The target was an inaD-like protein from Laurasiatheria, possibly a single domain of it: MGPRTVEIIREPSDALGISIAGGKGSPLGDIPIFIAMIQASGVAARTQKLKVGDRIVSINGQPLDGLSHADVVNLLKNAYGRIILQVP

The starting binder was a nanobody of 118 residues: QVQLQESGGGLVQPGGSLRLSCIASGRTSNVFLIGWFRQVPGKERTFVSGIILANDGTYYVNSVKGRFTISRDRAKNTVYLQMNSLKPEDTAVYYCAAFDAFTQPLYWGQGTQVTVSS

A model of the two together, with the target as the first chain:
């Protein structure tokens, strides 16, 4: 369970296939950003390096601490090509 | 789809302890997190503690860290909140809540009153 860097390659036609919980404005309040679901058909699942419950601390070097739920959803929605996730 | 039943509230002196229980029933297979929120009259419900069911990861609001411990019994489908070193400011109605990852609303119990008073 040590810290990890997870690389995802996402082409324009690919679905990333993760949903998140947490962040400001979320139903859970201001808890950290966690992976809430991984869709088997998405490119995130194909890495086999992510699990439901993993905390994400950065996306392509962008720290997530202090960001709203909506901000992080938009970061993931708009991320293509080489996507680097930091998972503690 | 998820039903939650809290118990364990009561009246306790400052410095005392209580253990809250939350029994979850119904369709729990997609529940990402079960946790506790609390509400003081006239205020919104605020997060207290939660446990992620996939990995048993636990989270606490800063004001309760070191005093409250969340845990669960998988066989009984029950989540516990052990509340130690209770303070008057912990007085509130405590609600168990479940977050379903597919539907993404919170399911709520009916609440249990915790009163910390001399």
């Amino acid at each position: 369970m040590g810290p990890r860097t997870v690389e995802i390659i996402r082409e324009p036609s690919d679905a990333l296939g993760i949903s998140i919980a947490g962040g400001k404005g979320s139903p859970l309040g201001d808890i950290p950003i966690f992976i809430a679901m991984i869709q088997a058909s998405g490119v995130a699942a194909r890495t086999q390096k992510l699990k439901v419950g993993d905390r994400i601390v950065s996306i392509n070097g962008q720290p997530l601490d202090g960001l709203s739920h909506a901000d992080v959803v938009n970061l993931l929605k708009n991320a293509y090509g080489r996507i680097i996730l930091q998972v503690p | 789809q998820v039903q939650l039943q809290e118990s364990g509230g009561g009246l306790v002196q400052p410095g005392g302890s209580l253990r809250l229980s939350c029994i979850a029933s119904g369709r729990t297979s997609n529940v990402f997190l079960i946790g506790w929120f609390r509400q003081v009259p006239g205020k919104e419900r605020t997060f207290v503690s939660g446990i992620i069911l996939a990995n048993d990861g636990t989270y606490y609001v800063n004001s309760v860290k070191g005093r409250f411990t969340i845990s669960r019994d998988r066989a009984k489908n029950t989540v516990y909140l052990q509340m130690n070193s209770l303070k008057p400011e912990d007085t509130a109605v405590y609600y168990c809540a479940a977050f379903d990852a597919f539907t993404q609303p919170l399911y709520w119990g009916q609440g249990t009153q915790v009163t910390v008073s001399s």

Numbering runs sequentially along each chain and follows no antibody scheme. Every structure here was computed, and every outcome was judged from those modelled interfaces, with nothing measured.

The site was largely hydrophobic, built from target strands carrying A21, F34, A36 and M37 and loops carrying P27, L28, I31 and V52. The binder's F32, in CDR1, lay against target A21, F34, A36 and V52. Its L33, framework F37 and CDR3 F99 gathered around target L28, while framework F47 met target I31. CDR2 lay along target F34, V52 and G53, and the end of CDR3 reached target P27. Each step made one or more replacements in the incumbent, the best design up to that point.

Step 1 combined F32H in CDR1, N55W in CDR2 and F102Y in CDR3, and ranked far worse. No reliable pose was predicted, so only the old contacts offered clues. Histidine brought polarity to the hydrophobic patch under F32, tryptophan replaced an asparagine hydrogen-bonded to the backbone of target G53, and tyrosine added a hydroxyl near target M37. Any of these could have contributed.

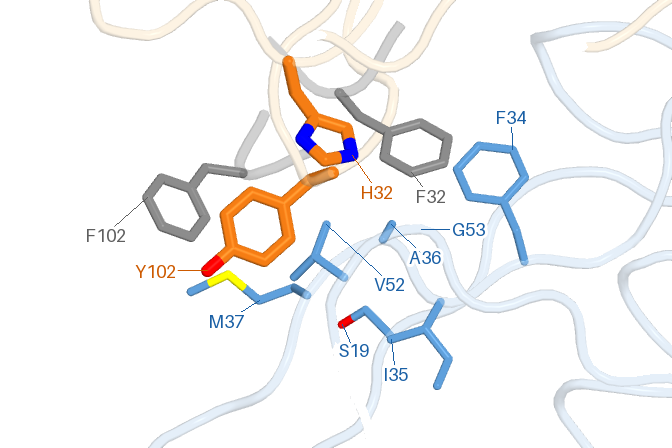
Binder F32H and F102Y near target F34, A36, M37 and V52, with old side chains gray, new ones orange and target residues blue. Throughout, dashed lines are the polar contacts of just the one model drawn; the text counts only contacts that most of the models share.

Step 2 paired Y59G in CDR2 with L106K in CDR3 and came out far behind in the prediction, without a dependable pose. Glycine removed the ring that had rested on target P32 and F34, and lysine put a charge where leucine had met target P27. Both plausibly cost nonpolar packing.

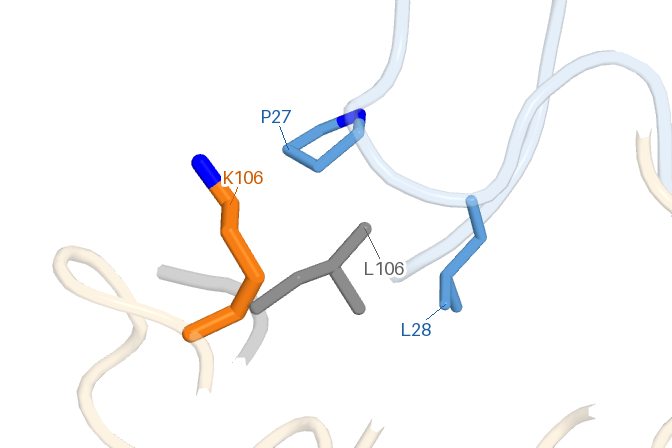
Binder L106K beside target P27 and L28, with the variant laid onto the earlier design's pose.

In step 3, N55V alone ranked worse, and its placement was uncertain. Valine's side chain cannot form hydrogen bonds, so losing the one to target G53 was a likely cause, although its branched shape may also have suited the CDR2 loop poorly.

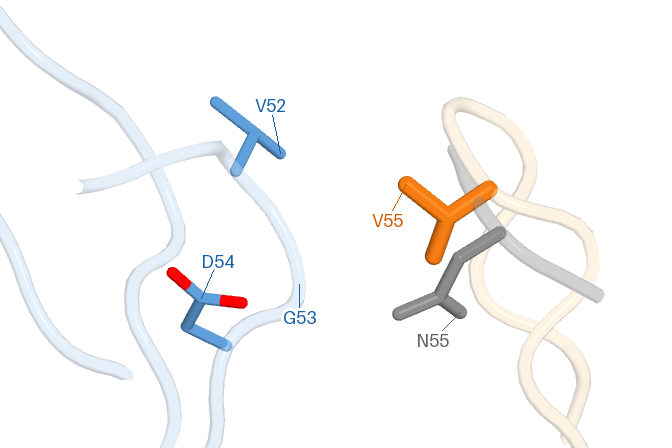
Binder N55V beside target V52, G53 and D54.

Step 4 tried L106M, which ranked about level with the incumbent. Methionine kept the contact with target P27 and also reached L28. Elsewhere, binder F32 picked up target L28 while binder F99 lost target A21. One flexible hydrophobic side chain apparently served as well as another, and leucine stayed.

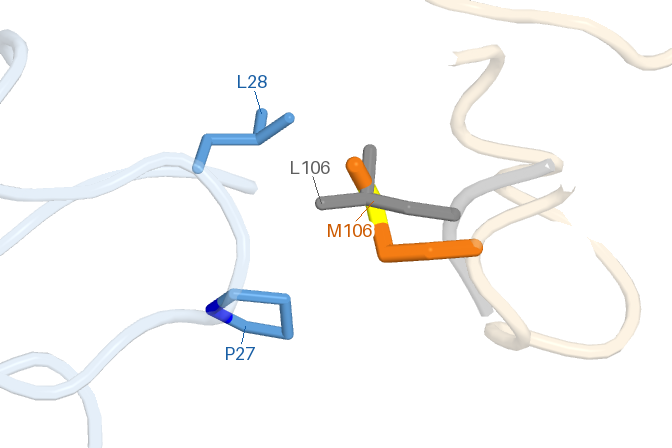
Binder L106M beside target P27 and L28.

Step 5 made N30S and L33F in CDR1 and Q104N in CDR3. The variant ranked far worse and could not be placed confidently. N30 had made no consistent contact, and Q104 had only grazed target S19 and P27. L33 had sat against target L28, where a rigid ring might have caused crowding, but the three effects could not be separated.

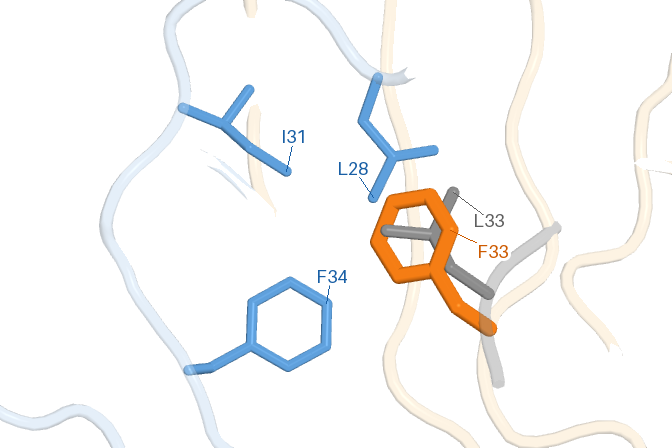
Binder L33F near target L28, I31 and F34.

With L33Q and the CDR3 replacement A101G, step 6 came out far behind in the prediction, again with no trustworthy pose. Glutamine offered a polar amide to the hydrophobic target L28, and glycine gave up the methyl group that had touched target A36. Neither was tested alone.

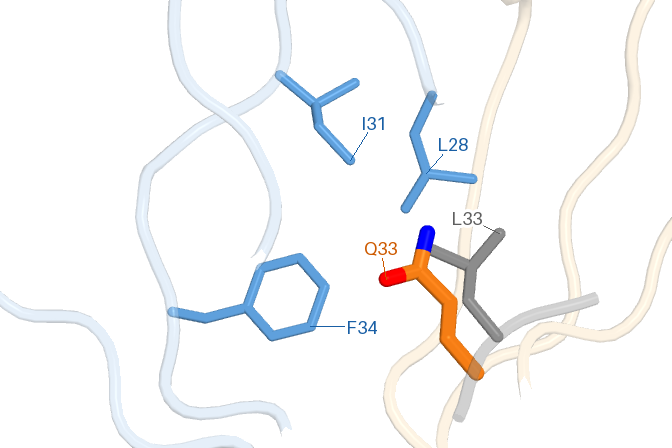
Binder L33Q near target L28, I31 and F34.

Step 7 introduced F99Y and F102L, both in CDR3, and ranked better, becoming the incumbent. Tyrosine retained target A21 and L28 and added P27. Leucine stayed against target M37, which binder N30 and A101 now touched too. The smaller residue at 102 may have let its neighbours close in, though the gain belonged to the pair.

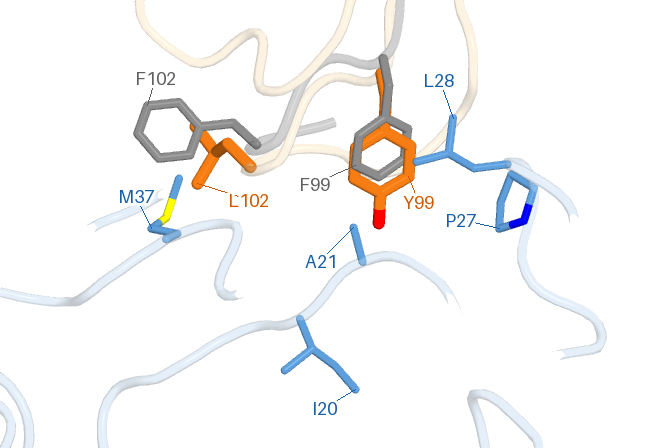
Binder F99Y and F102L among target I20, A21, P27, L28 and M37.

In step 8, Y59M came out ahead in the prediction and was kept. Tyrosine had lain against target P32 and F34, whereas methionine met I31 and F34. Its flexible chain probably fitted between those two hydrophobic side chains more comfortably than a flat ring. As a single replacement, it showed that this position did not need an aromatic residue.

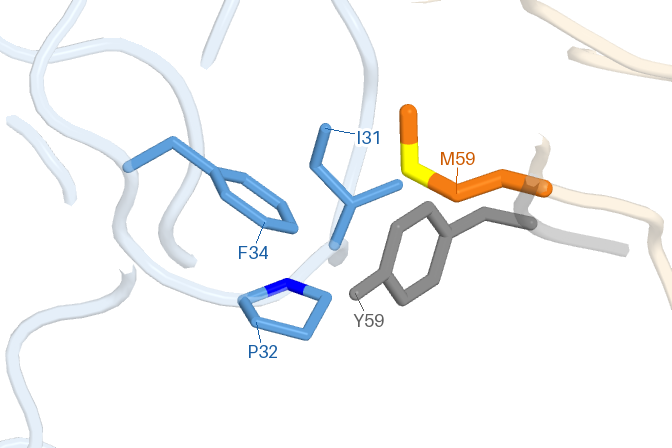
Binder Y59M near target I31, P32 and F34.

Step 9 altered CDR3 with A101G, L102R and P105Y. It ranked better, and all three were carried forward. Position 101 traded its packing on target A36 and M37 for a backbone hydrogen bond to target S19, perhaps helped by glycine's freedom to turn. Arginine still lay against target M37, presumably through its hydrocarbon stem, although binder N30 lost that contact. Position 105 had no consistent contact before or after. Since A101G had also appeared in step 6, that loss pointed more toward L33Q, though the surrounding sequence now differed.

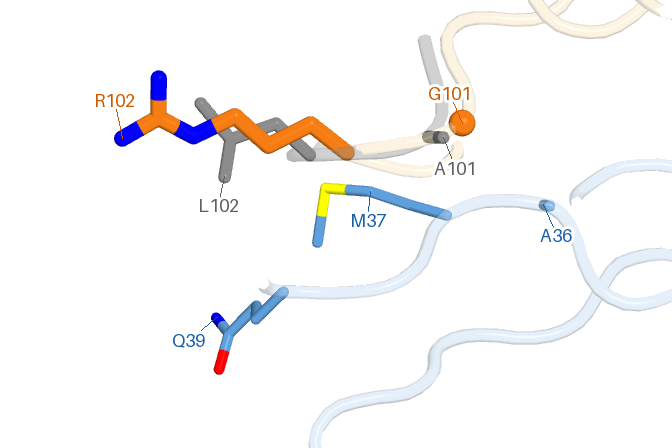
Binder A101G and L102R near target A36, M37 and Q39.

Step 10 put A54Y and N55L into CDR2 and ranked far worse, leaving the pose unresolved. The small A54 had sat against target V52, where tyrosine may have been too bulky. N55 only brushed target V52 and G53 in this incumbent, so a lost hydrogen bond was a less convincing explanation than in step 3.

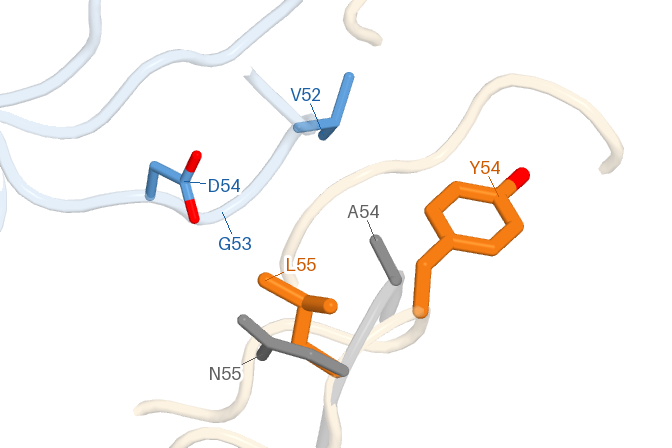
Binder A54Y and N55L near target V52, G53 and D54, overlaid on the earlier design's pose.

A54Y, G101R and L106S made up step 11, which came out far behind in the prediction and had no reliable pose. Besides the added bulk at target V52, arginine might have disturbed the backbone geometry that let G101 bond to target S19. Serine also offered target P27 much less nonpolar surface than leucine had.

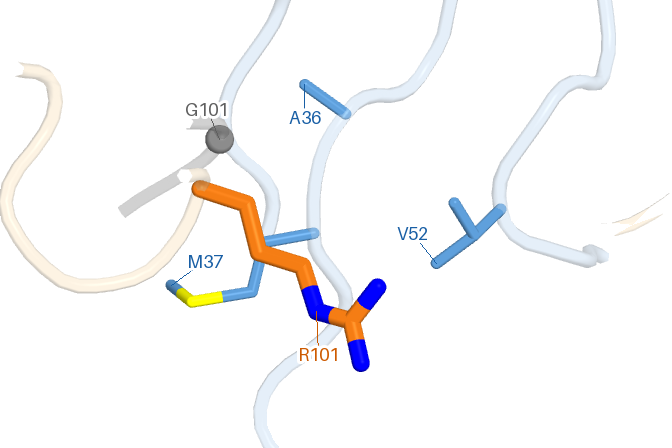
Binder G101R near target A36, M37 and V52, shown on the earlier design's pose.

Step 12 tested M59R with G101D and ranked far worse. The variant could not be placed with confidence. Arginine brought a charge to where methionine had met target I31 and F34, and aspartate brought another to the glycine that had bonded to target S19. Burying either without a partner would be expected to weaken binding.

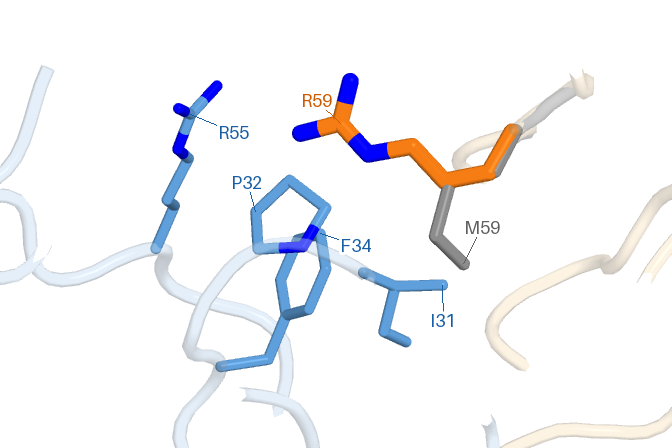
Binder M59R near target I31, P32, F34 and R55, superposed on the earlier design's pose.

In step 13, Y99R and G101Y came out far behind in the prediction, with the pose in doubt. In the incumbent, Y99 touched target A21, P27 and L28 and also hydrogen-bonded to the backbone of target I20. Arginine probably suited that nonpolar setting poorly, and a ring at 101 may have lacked room.

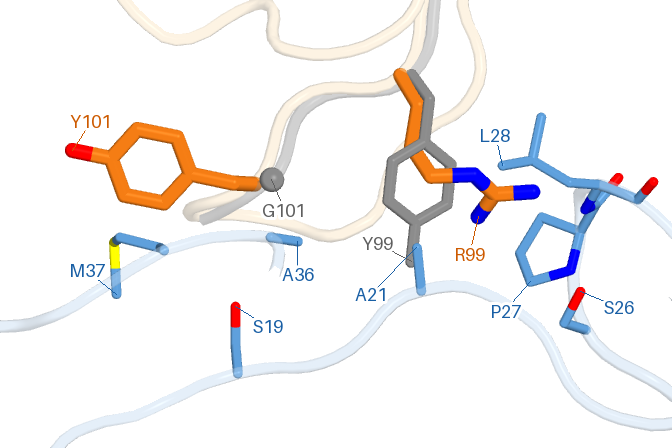
Binder Y99R and G101Y near target S19, A21, P27, L28 and A36, laid onto the earlier design's pose.

Step 14 combined Y99T, R102T and L106I and ranked worse. Threonine at 99 kept only target L28, losing A21, P27 and the bond to I20. Threonine at 102 merely skimmed target S19 and M37, and binder G101 lost its bond to S19. Isoleucine still met target P27, so the two short threonines were the likelier cause.

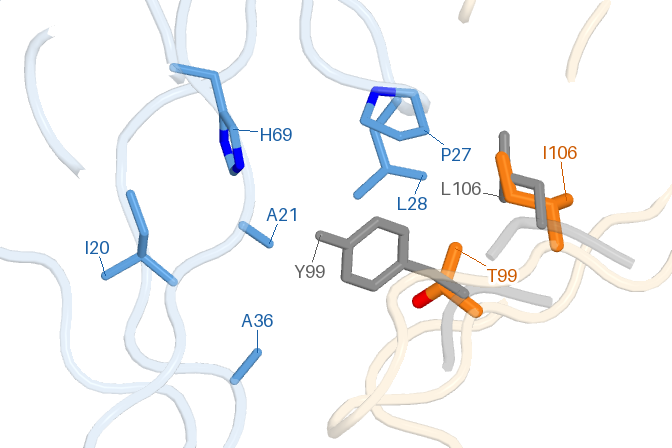
Binder Y99T and L106I near target I20, A21, P27 and L28.

R102K, in step 15, left the ranking essentially unchanged, and arginine was retained. Lysine lay against target M37 just as arginine had. Both have long hydrocarbon stems, which suggested that this packing mattered more than the exact group at the tip.

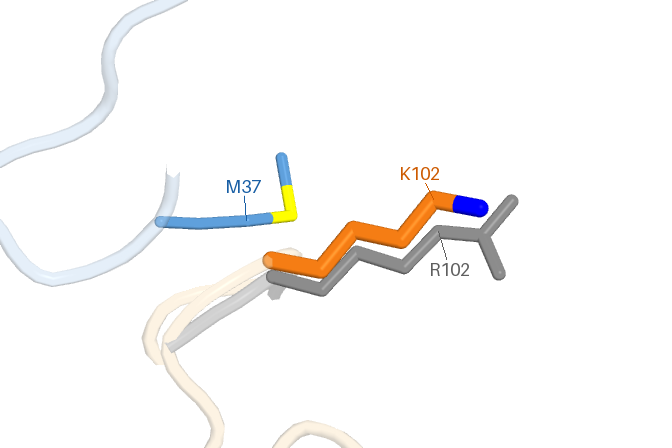
Binder R102K beside target M37.

Step 16 brought L33Y together with Y99H and ranked far worse, yielding no dependable pose. Both old residues had touched target L28. Tyrosine added bulk and a hydroxyl at 33, while histidine was smaller and more polar than the ring at 99, so the packing around L28 may have suffered from both sides.

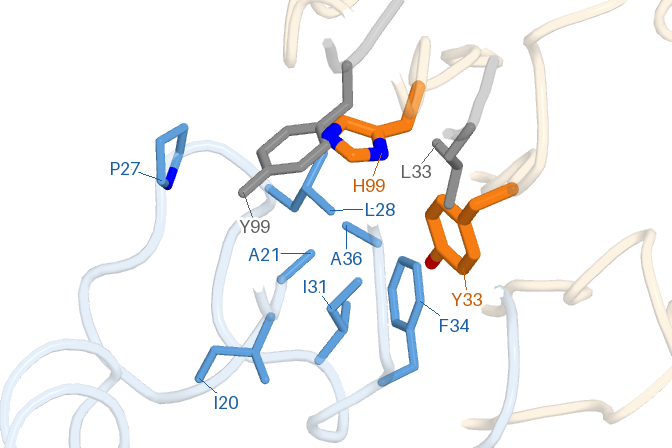
Binder L33Y and Y99H near target A21, P27, L28, I31 and F34.

Step 17 made F32L, Y99R and G101R, and came out far behind in the prediction, with no secure placement. Leucine could probably cover less of target A21, F34, A36 and V52 than F32 had. The two arginines also put charge close to a hydrophobic surface, so the need for a ring at 32 remained unproven.

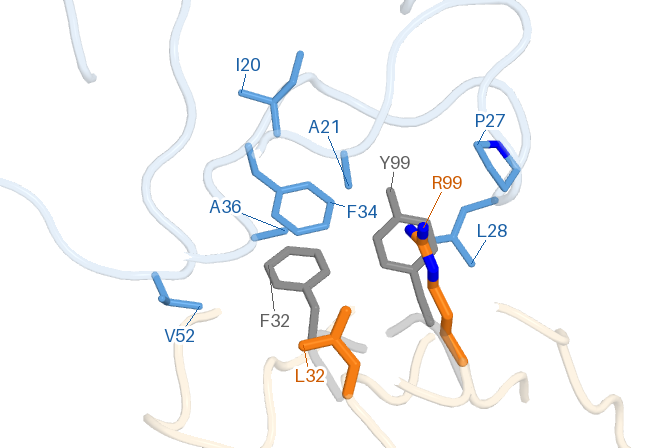
Binder F32L and Y99R near target A21, L28, F34, A36 and V52.

In step 18, Y99L ranked better and became the incumbent. Leucine held on to target P27 and L28 but gave up A21 and the hydrogen bond to I20. Binder Q104 took over both, bonding to the I20 backbone and touching A21, and it also reached H69 on a target helix. Binder G101 lost its bond to target S19. The smaller hydrophobic side chain seemed to have made room for Q104, a reminder that a replacement can act through its neighbours.

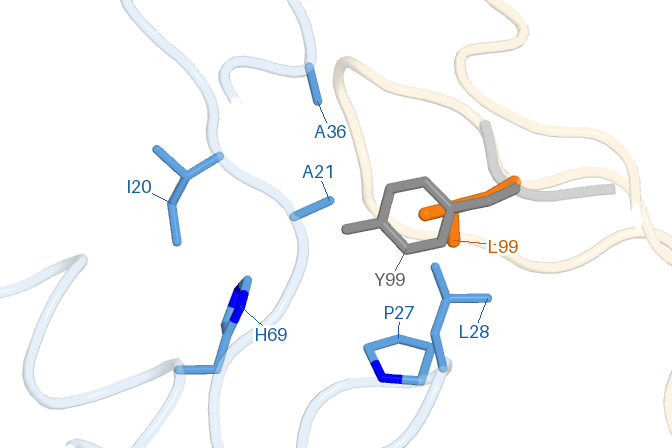
Binder Y99L near target I20, A21, P27, L28 and H69.

That design was the best overall. It carried Y59M, F99L, A101G, F102R and P105Y, ranked far better than the start, and had a confidently predicted interface: QVQLQESGGGLVQPGGSLRLSCIASGRTSNVFLIGWFRQVPGKERTFVSGIILANDGTMYVNSVKGRFTISRDRAKNTVYLQMNSLKPEDTAVYYCAALDGRTQYLYWGQGTQVTVSS

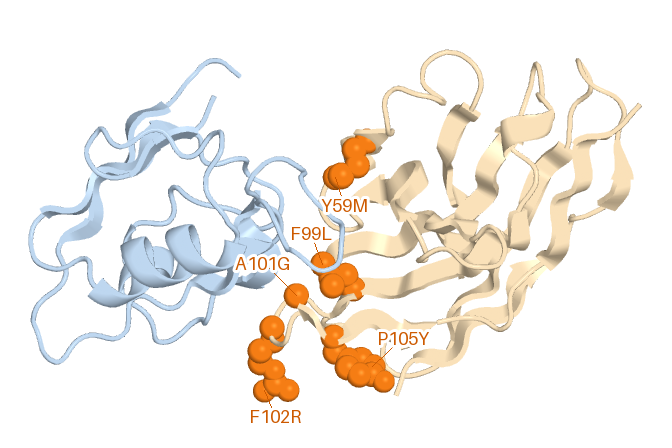
The whole final complex, with the target pale blue, the binder pale orange and side chains that differ from the start as orange spheres.

For this target, the predictions favor hydrophobic cover over two neighbouring patches. Binder L33, F37, F47, L99 and L106 surrounded the target loop bearing P27, L28 and I31, while binder F32, I52 and A54 covered the surface formed by target A21, F34, A36 and V52. Methionine at 59 bridged the patches through target I31 and F34. Single replacements supported methionine over tyrosine at 59, leucine over tyrosine at 99, and either leucine or methionine at 106.

At the edges, the predictions favor polar side chains that can reach the target's backbone, as binder N55 did at G53 and binder Q104 at I20 in the best design. They also favor a small residue at 101, and at 102 a side chain long enough to lie against target M37, with a positive tip tolerated. They disfavor valine at 55. Other things to avoid rest on combined replacements and are less certain: polar or charged substitutes at 32, 33, 59, 99 and 106, glycine at 59, rings at 33 and 54, and bulk or charge at 101.